Our target is pyruvate phosphate dikinase (PpdK), from environmental samples.

Here is the target sequence: MVFGNMGNDSATGVVFTRNGQNGIKEIEGEYLLNAQGEDVVAGVRTGKEILMLRKDMSKSYNELSNACKKLERHFREPQDIEFTIEQGKFYLLQTRTAKMSAAALIKTSVDMVKEN

And here is our starting nanobody, numbered sequentially along its chain: QVQLVESGGGLVQAGGSLRLSCAASGYNFRTLFDGWYRQAPGKERELVAGITTGLGLTYYADSVKGRFTISRDNAKNTVYLQMNSLKPEDTAVYYCAAIILRGRLLQYWGQGTQVTVSS

Predicted structure:
Amino acid sequence: MVFGNMGNDSATGVVFTRNGQNGIKEIEGEYLLNAQGEDVVAGVRTGKEILMLRKDMSKSYNELSNACKKLERHFREPQDIEFTIEQGKFYLLQTRTAKMSAAALIKTSVDMVKEN
Amino acid sequence: QVQLVESGGGLVQAGGSLRLSCAASGYNFRTLFDGWYRQAPGKERELVAGITTGLGLTYYADSVKGRFTISRDNAKNTVYLQMNSLKPEDTAVYYCAAIILRGRLLQYWGQGTQVTVSS
């Protein structure tokens, strides 16, 4: 048993189901591993880009990706999602309609009509 | 900016109890996760207990299960760690940290509070 492996199955994060500035359909966001306590300059740590979660917790990333697709279909709008992963299990904490720039709103509106 | 202030540390005899508090202050932020971490001399900092703000999901390290309880007062933005049945091996600096959303995802840390358990 090594200390570095404990707690790597727990994370907290936020994602947008589409880019809020340009409307491109790709998951954007950040996460932090709950167990890591490394001290980064001045005691403040910033989130990792969400794509790194695919390397850290691939199964949980797949669950997140599937949740994004389901939530977009249900609400018929891009979603801003808060989540946690606990012991490898994905939990949706909150979802709401994503805040988009004017350009992103137009693009996503057109794109989502075509996708339907 | 967000500031975390810990309190409640000190010297206690084995078998005793302490309650740690961590008050978060600041403007225009939401806490998603609060954690209590500890670091003993020569060891890596470890997550001891954690709690999510919305669902109240909790995590405990195996070494403290059944003895420590984390709780949160959302109105006060304060997280607590009730530590019962303390052992000398619980001696460490205890840090609170919060994962917050303020435009982006950030983690802030308190300055730490010493807990010393004498045999």

Every structure and binding effect I describe is computed, not measured.

## Round 1: Y59R and L105H

Per the model, binding after Y59R and L105H moves downward from the starting design. The binder's L105 lies against target E30, Y31 and L32, while its Y59 only grazes target E86. Losing the leucine's packing may hurt, but the variant cannot be placed reliably, and we cannot separate the replacements.

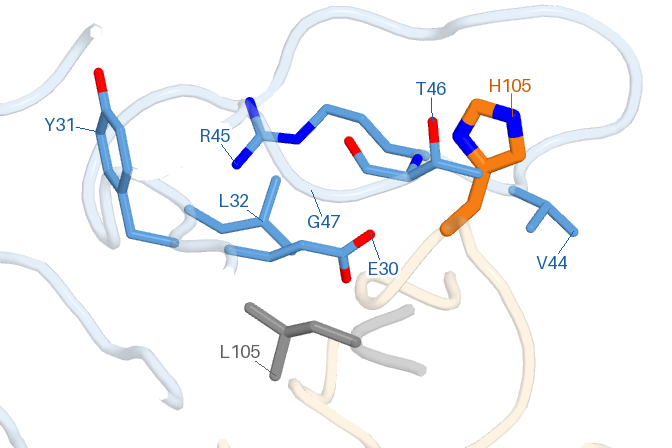
L105H is overlaid on the earlier pose, with the old side chain gray, the new one orange, and target residues including E30, Y31 and L32 blue. Here and below, any dashes link polar atoms that lie close in one sampled model; some don't hold up in repeat predictions, and the text doesn't count them.

## Round 2: L55G

L55G is predicted to make the binder far more potent at binding the target. This CDR2 leucine rests on target L93, which glycine hardly reaches. Elsewhere, binder R30 gains a salt bridge to target D80 and packing against R96, though binder F33 and Y37 lose contacts. Perhaps removing bulk lets the nanobody settle differently. This becomes our working design.

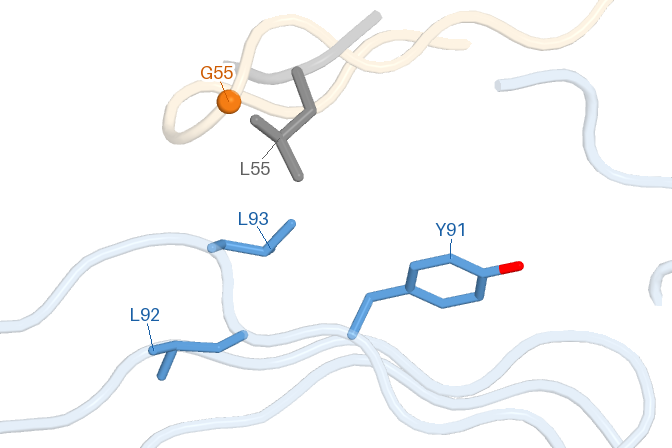
L55G appears beside target Y91, L92 and L93.

## Round 3: R30Y

The computed effect of R30Y, judged against the working design, is a large reduction in binding. This CDR1 arginine pairs with target D80 and E82. Tyrosine gives no trustworthy pose, but being uncharged, it cannot replace those salt bridges, which may explain the loss.

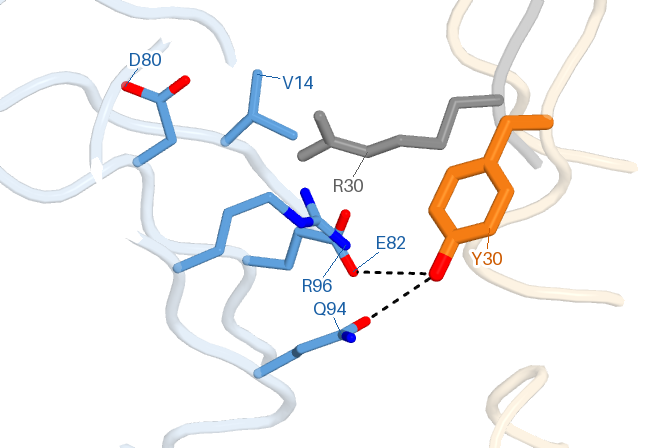
R30Y is shown with target D80, E82 and R96.

## Round 4: R30Y and Y59F

Upon R30Y and Y59F together, the modelled complex forms less readily. The pose shifts, and Y30 hydrogen-bonds to target E82 and Q94. Binder position 59 moves from target F3 and M6 to T84, E86 and Y91. These contacts apparently fall short of replacing the salt bridges.

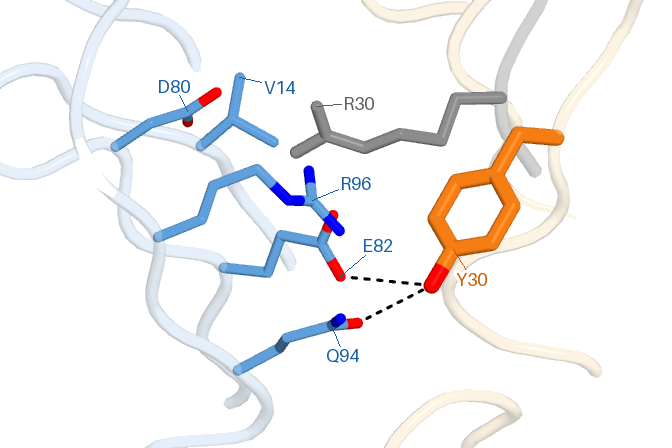
R30Y appears among target D80, E82, Q94 and R96.

## Round 5: T58Y and Q107R

With T58Y and Q107R, the binder's predicted hold loosens sharply. T58 only brushes the target's first residues, whereas Q107 hydrogen-bonds to target R45. An arginine there might repel R45, but without a dependable pose, either replacement could be responsible.

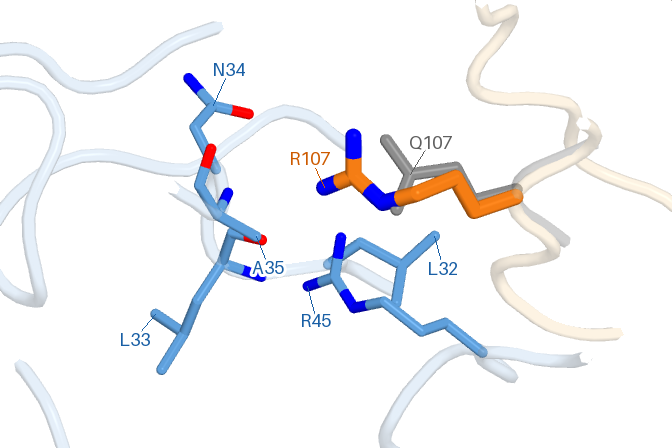
Q107R is overlaid on the earlier pose near target N34, A35 and R45.

## Round 6: G54A

According to the prediction, G54A makes the binder no better or worse at holding the target. The added methyl turns glancing contacts with target L93 and Q94 into packing. Elsewhere, contacts with target N34 return while others with M1 and F3 go, perhaps an even trade. We keep the working design.

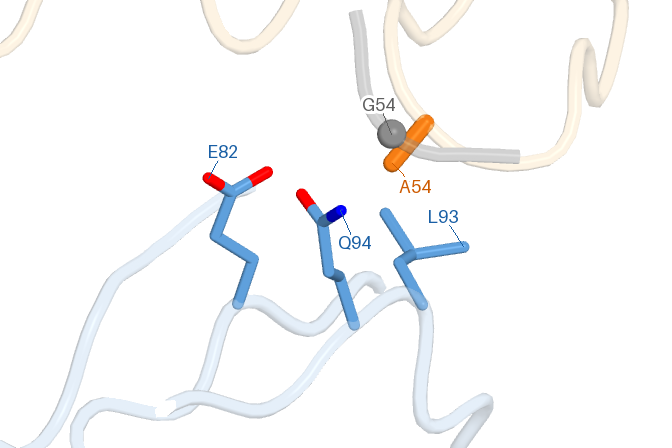
G54A sits beside target E82, L93 and Q94.

## Round 7: R104Y and L105F

After R104Y and L105F, modelled binding moves steeply downward. Both original CDR3 residues engage target E30 and G47, with R104 supplying a salt bridge to E30. Lost charge or aromatic crowding could be the trouble, though the new arrangement is too uncertain to tell.

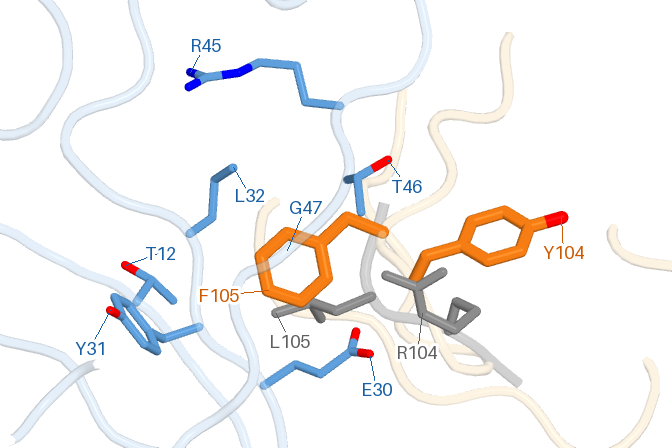
R104Y and L105F are shown with target E30, Y31, L32 and G47.

## Round 8: R30N and L106I

R30N and L106I are expected to leave the binder much less potent. Asparagine cannot reproduce the salt bridges to target D80 and E82, and isoleucine reshapes a side chain resting on target T46. Either could matter, and we have no reliable structure to consult.

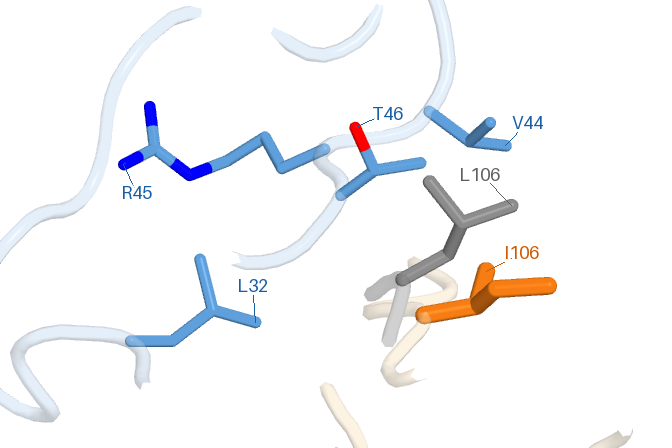
L106I appears near target V44, R45 and T46.

## Round 9: L32N and L57M

The predicted effect of L32N and L57M is a large drop in binding. The binder's L32 nestles against target T12, G13 and E82, and its L57 against target M1 and L93. Small, polar asparagine may give up useful packing, but the model cannot place this double variant with confidence.

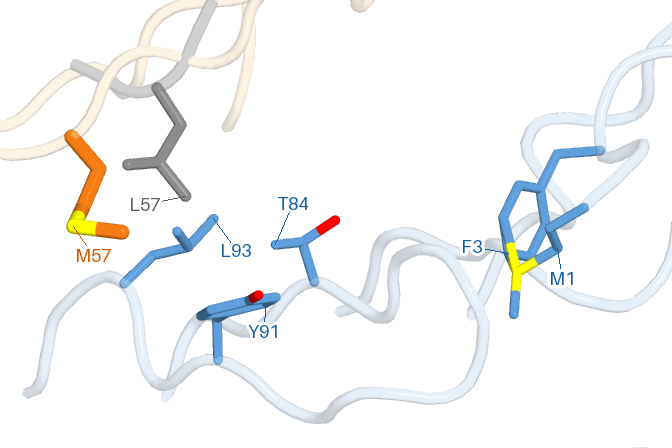
L57M is shown with target M1, Y91 and L93.

## Round 10: F33R and Y59F

Upon F33R and Y59F, the complex is predicted to form more readily. Where F33 only skims the target, R33 packs against target N34 and forms a salt bridge with E86. F59 leaves target F3 and M6 for E86 and Y91. Meanwhile, binder R30 loses its bridge to target D80 and its packing on R96. The new charge pair plausibly helps, but the gain belongs to both replacements together, and we carry both forward.

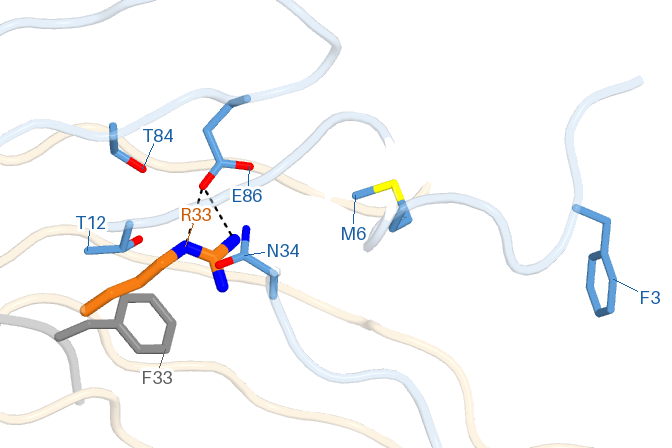
F33R appears with target T12, N34 and E86.

## Round 11: L32Q and I99K

With L32Q and I99K, the computed hold loosens greatly. Binder Q32 still touches target E82 but loses T12. K99 keeps the isoleucine's contacts with target T12 and L32 and adds a hydrogen bond to N34. Burying two polar groups may cost more than the new bonding repays.

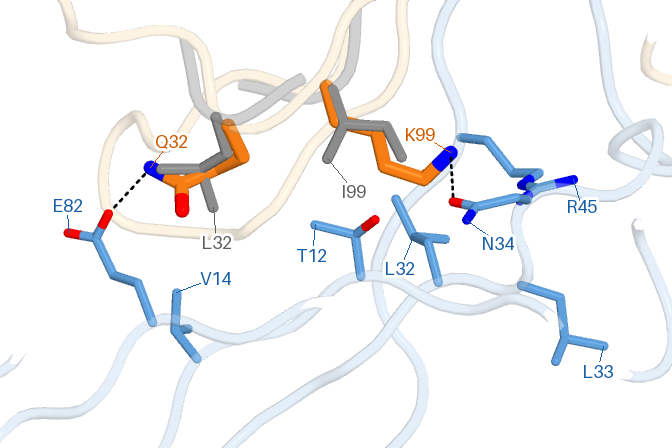
L32Q and I99K are shown with target T12, L32, N34 and E82.

## Round 12: R104H

According to the prediction, R104H leaves the binder about as good at holding the target. The salt bridge to target E30 gives way to a hydrogen bond, and packing on E30 persists. So that charge pair seems dispensable, although the working design keeps arginine.

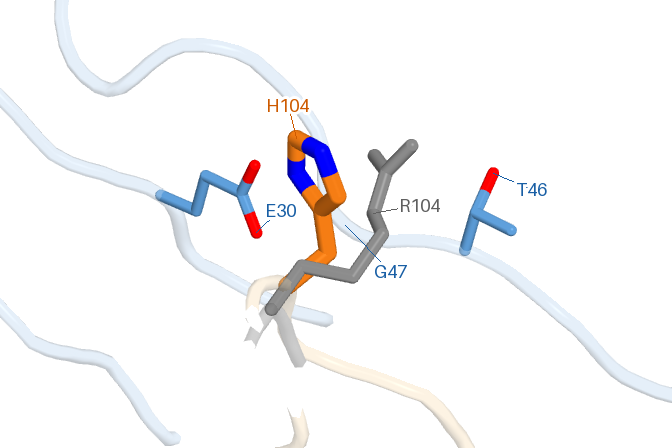
R104H sits near target E30, T46 and G47.

## Round 13: R33Y and R104H

Per the model, binding after R33Y and R104H moves downward. We have just seen that R104H alone is neutral, which points to position 33. Tyrosine lies against target T12 and N34 but offers no salt bridge to E86, suggesting that the charge matters here.

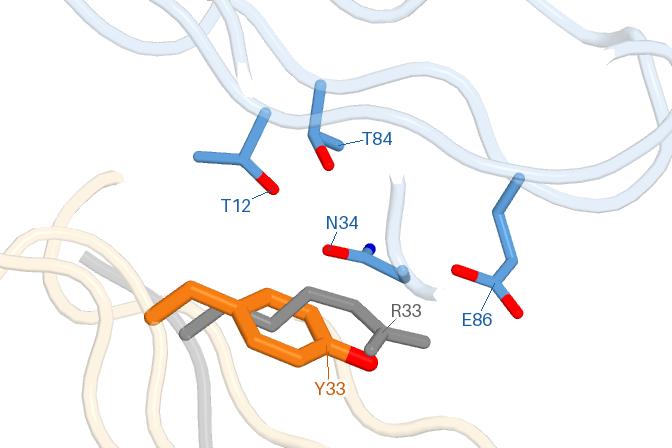
R33Y appears with target T12, N34 and E86.

## Round 14: R33N and Q107I

R33N and Q107I are predicted to render the binder far less potent. Asparagine lacks the charge that pairs with target E86, and isoleucine lacks the amide that hydrogen-bonds to target R45. Both losses could contribute, though no convincing pose emerges.

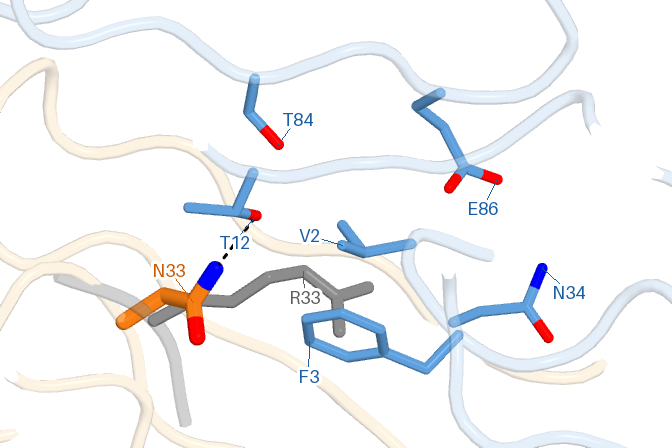
R33N is shown near target N34, T84 and E86.

## Round 15: I99S

The computed effect of I99S on binding is roughly neutral. Serine keeps contact with target T12 and lets go of target L32. A large hydrophobic side chain seems optional at this CDR3 position, but we stay with isoleucine.

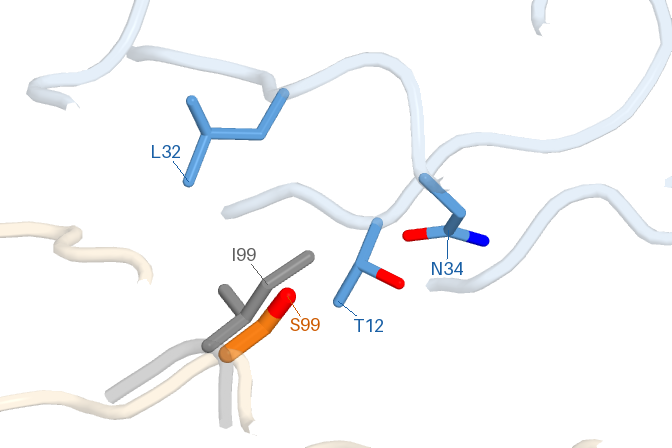
I99S sits beside target T12, L32 and N34.

## Round 16: G54A and L106Y

With G54A and L106Y, the predicted hold tightens. A54 only brushes target E82, L93 and Q94, while Y106 rests on target V44 and T46, as leucine does. These contacts don't explain the gain. G54A alone is neutral in round 6, which hints at the tyrosine, but the background differs. Both join the working design.

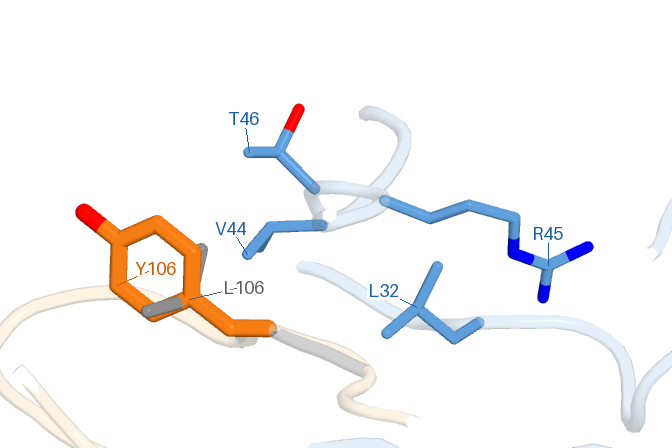
L106Y appears beside target V44, R45 and T46.

## Round 17: R30Y

According to the prediction, R30Y now makes the binder neither better nor worse at holding the target. Tyrosine trades the salt bridge to target E82 for a hydrogen bond and packing. Why the contrast with round 3? Here arginine no longer bridges to target D80, so there is probably less to lose. We retain R30.

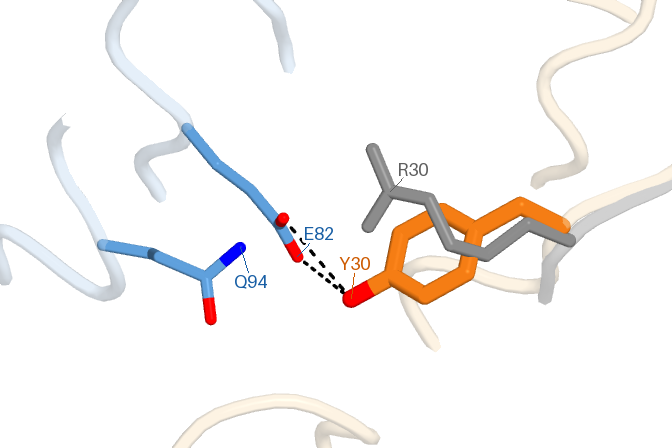
R30Y is shown with target E82 and Q94.

## Round 18: L32K and A54W

After L32K and A54W, modelled binding falls a long way. Binder K32 gains a salt bridge to target E82 but loses T12, while W54 presses against target L93 and Q94. The cost of burying lysine or accommodating tryptophan may outweigh these new contacts.

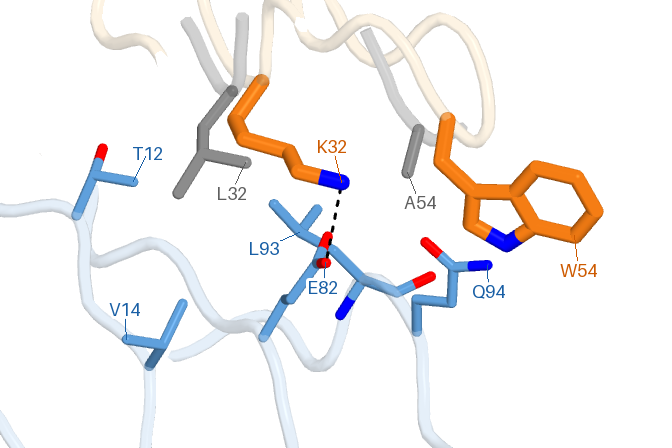
L32K and A54W appear with target T12, E82, L93 and Q94.

## The design and its lessons

The best design overall carries F33R, G54A, L55G, Y59F and L106Y. It is predicted to bind far better than the start, with moderate confidence in its interface.

Here is its sequence: QVQLVESGGGLVQAGGSLRLSCAASGYNFRTLRDGWYRQAPGKERELVAGITTAGGLTFYADSVKGRFTISRDNAKNTVYLQMNSLKPEDTAVYYCAAIILRGRLYQYWGQGTQVTVSS

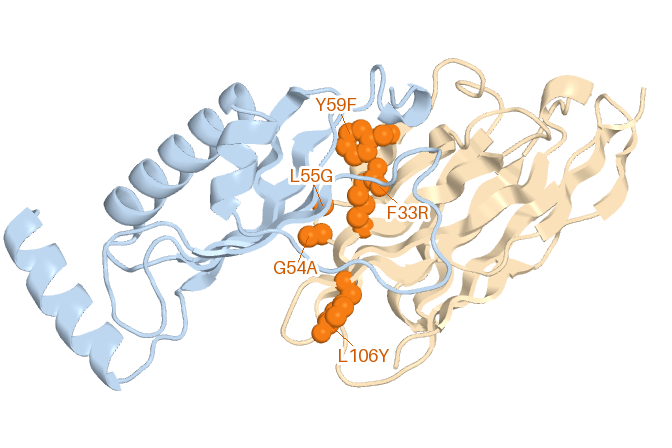
The whole complex shows the target in pale blue and the binder in pale orange, with side chains changed from the start as orange spheres.

So what does this target want? In CDR1, the predictions favor arginine at 33, facing target E86, and leucine at 32, against target T12 and E82. Position 30 engages target E82, with arginine the safer choice and tyrosine tolerated in one background. In CDR2, they favor glycine at 55, a small residue at 54 and, alongside R33, phenylalanine at 59 against target E86 and Y91.

In CDR3, the favored design keeps L105 against target E30, Y31 and L32, places Y106 on target V44 and T46, and hydrogen-bonds Q107 to target R45. Binder positions 99 and 104 are more forgiving, accepting serine and histidine respectively.

The predictions discourage losing the charge at binder position 33, putting polar residues at 32, and replacing L105 or Q107, though all of those warnings come from paired replacements.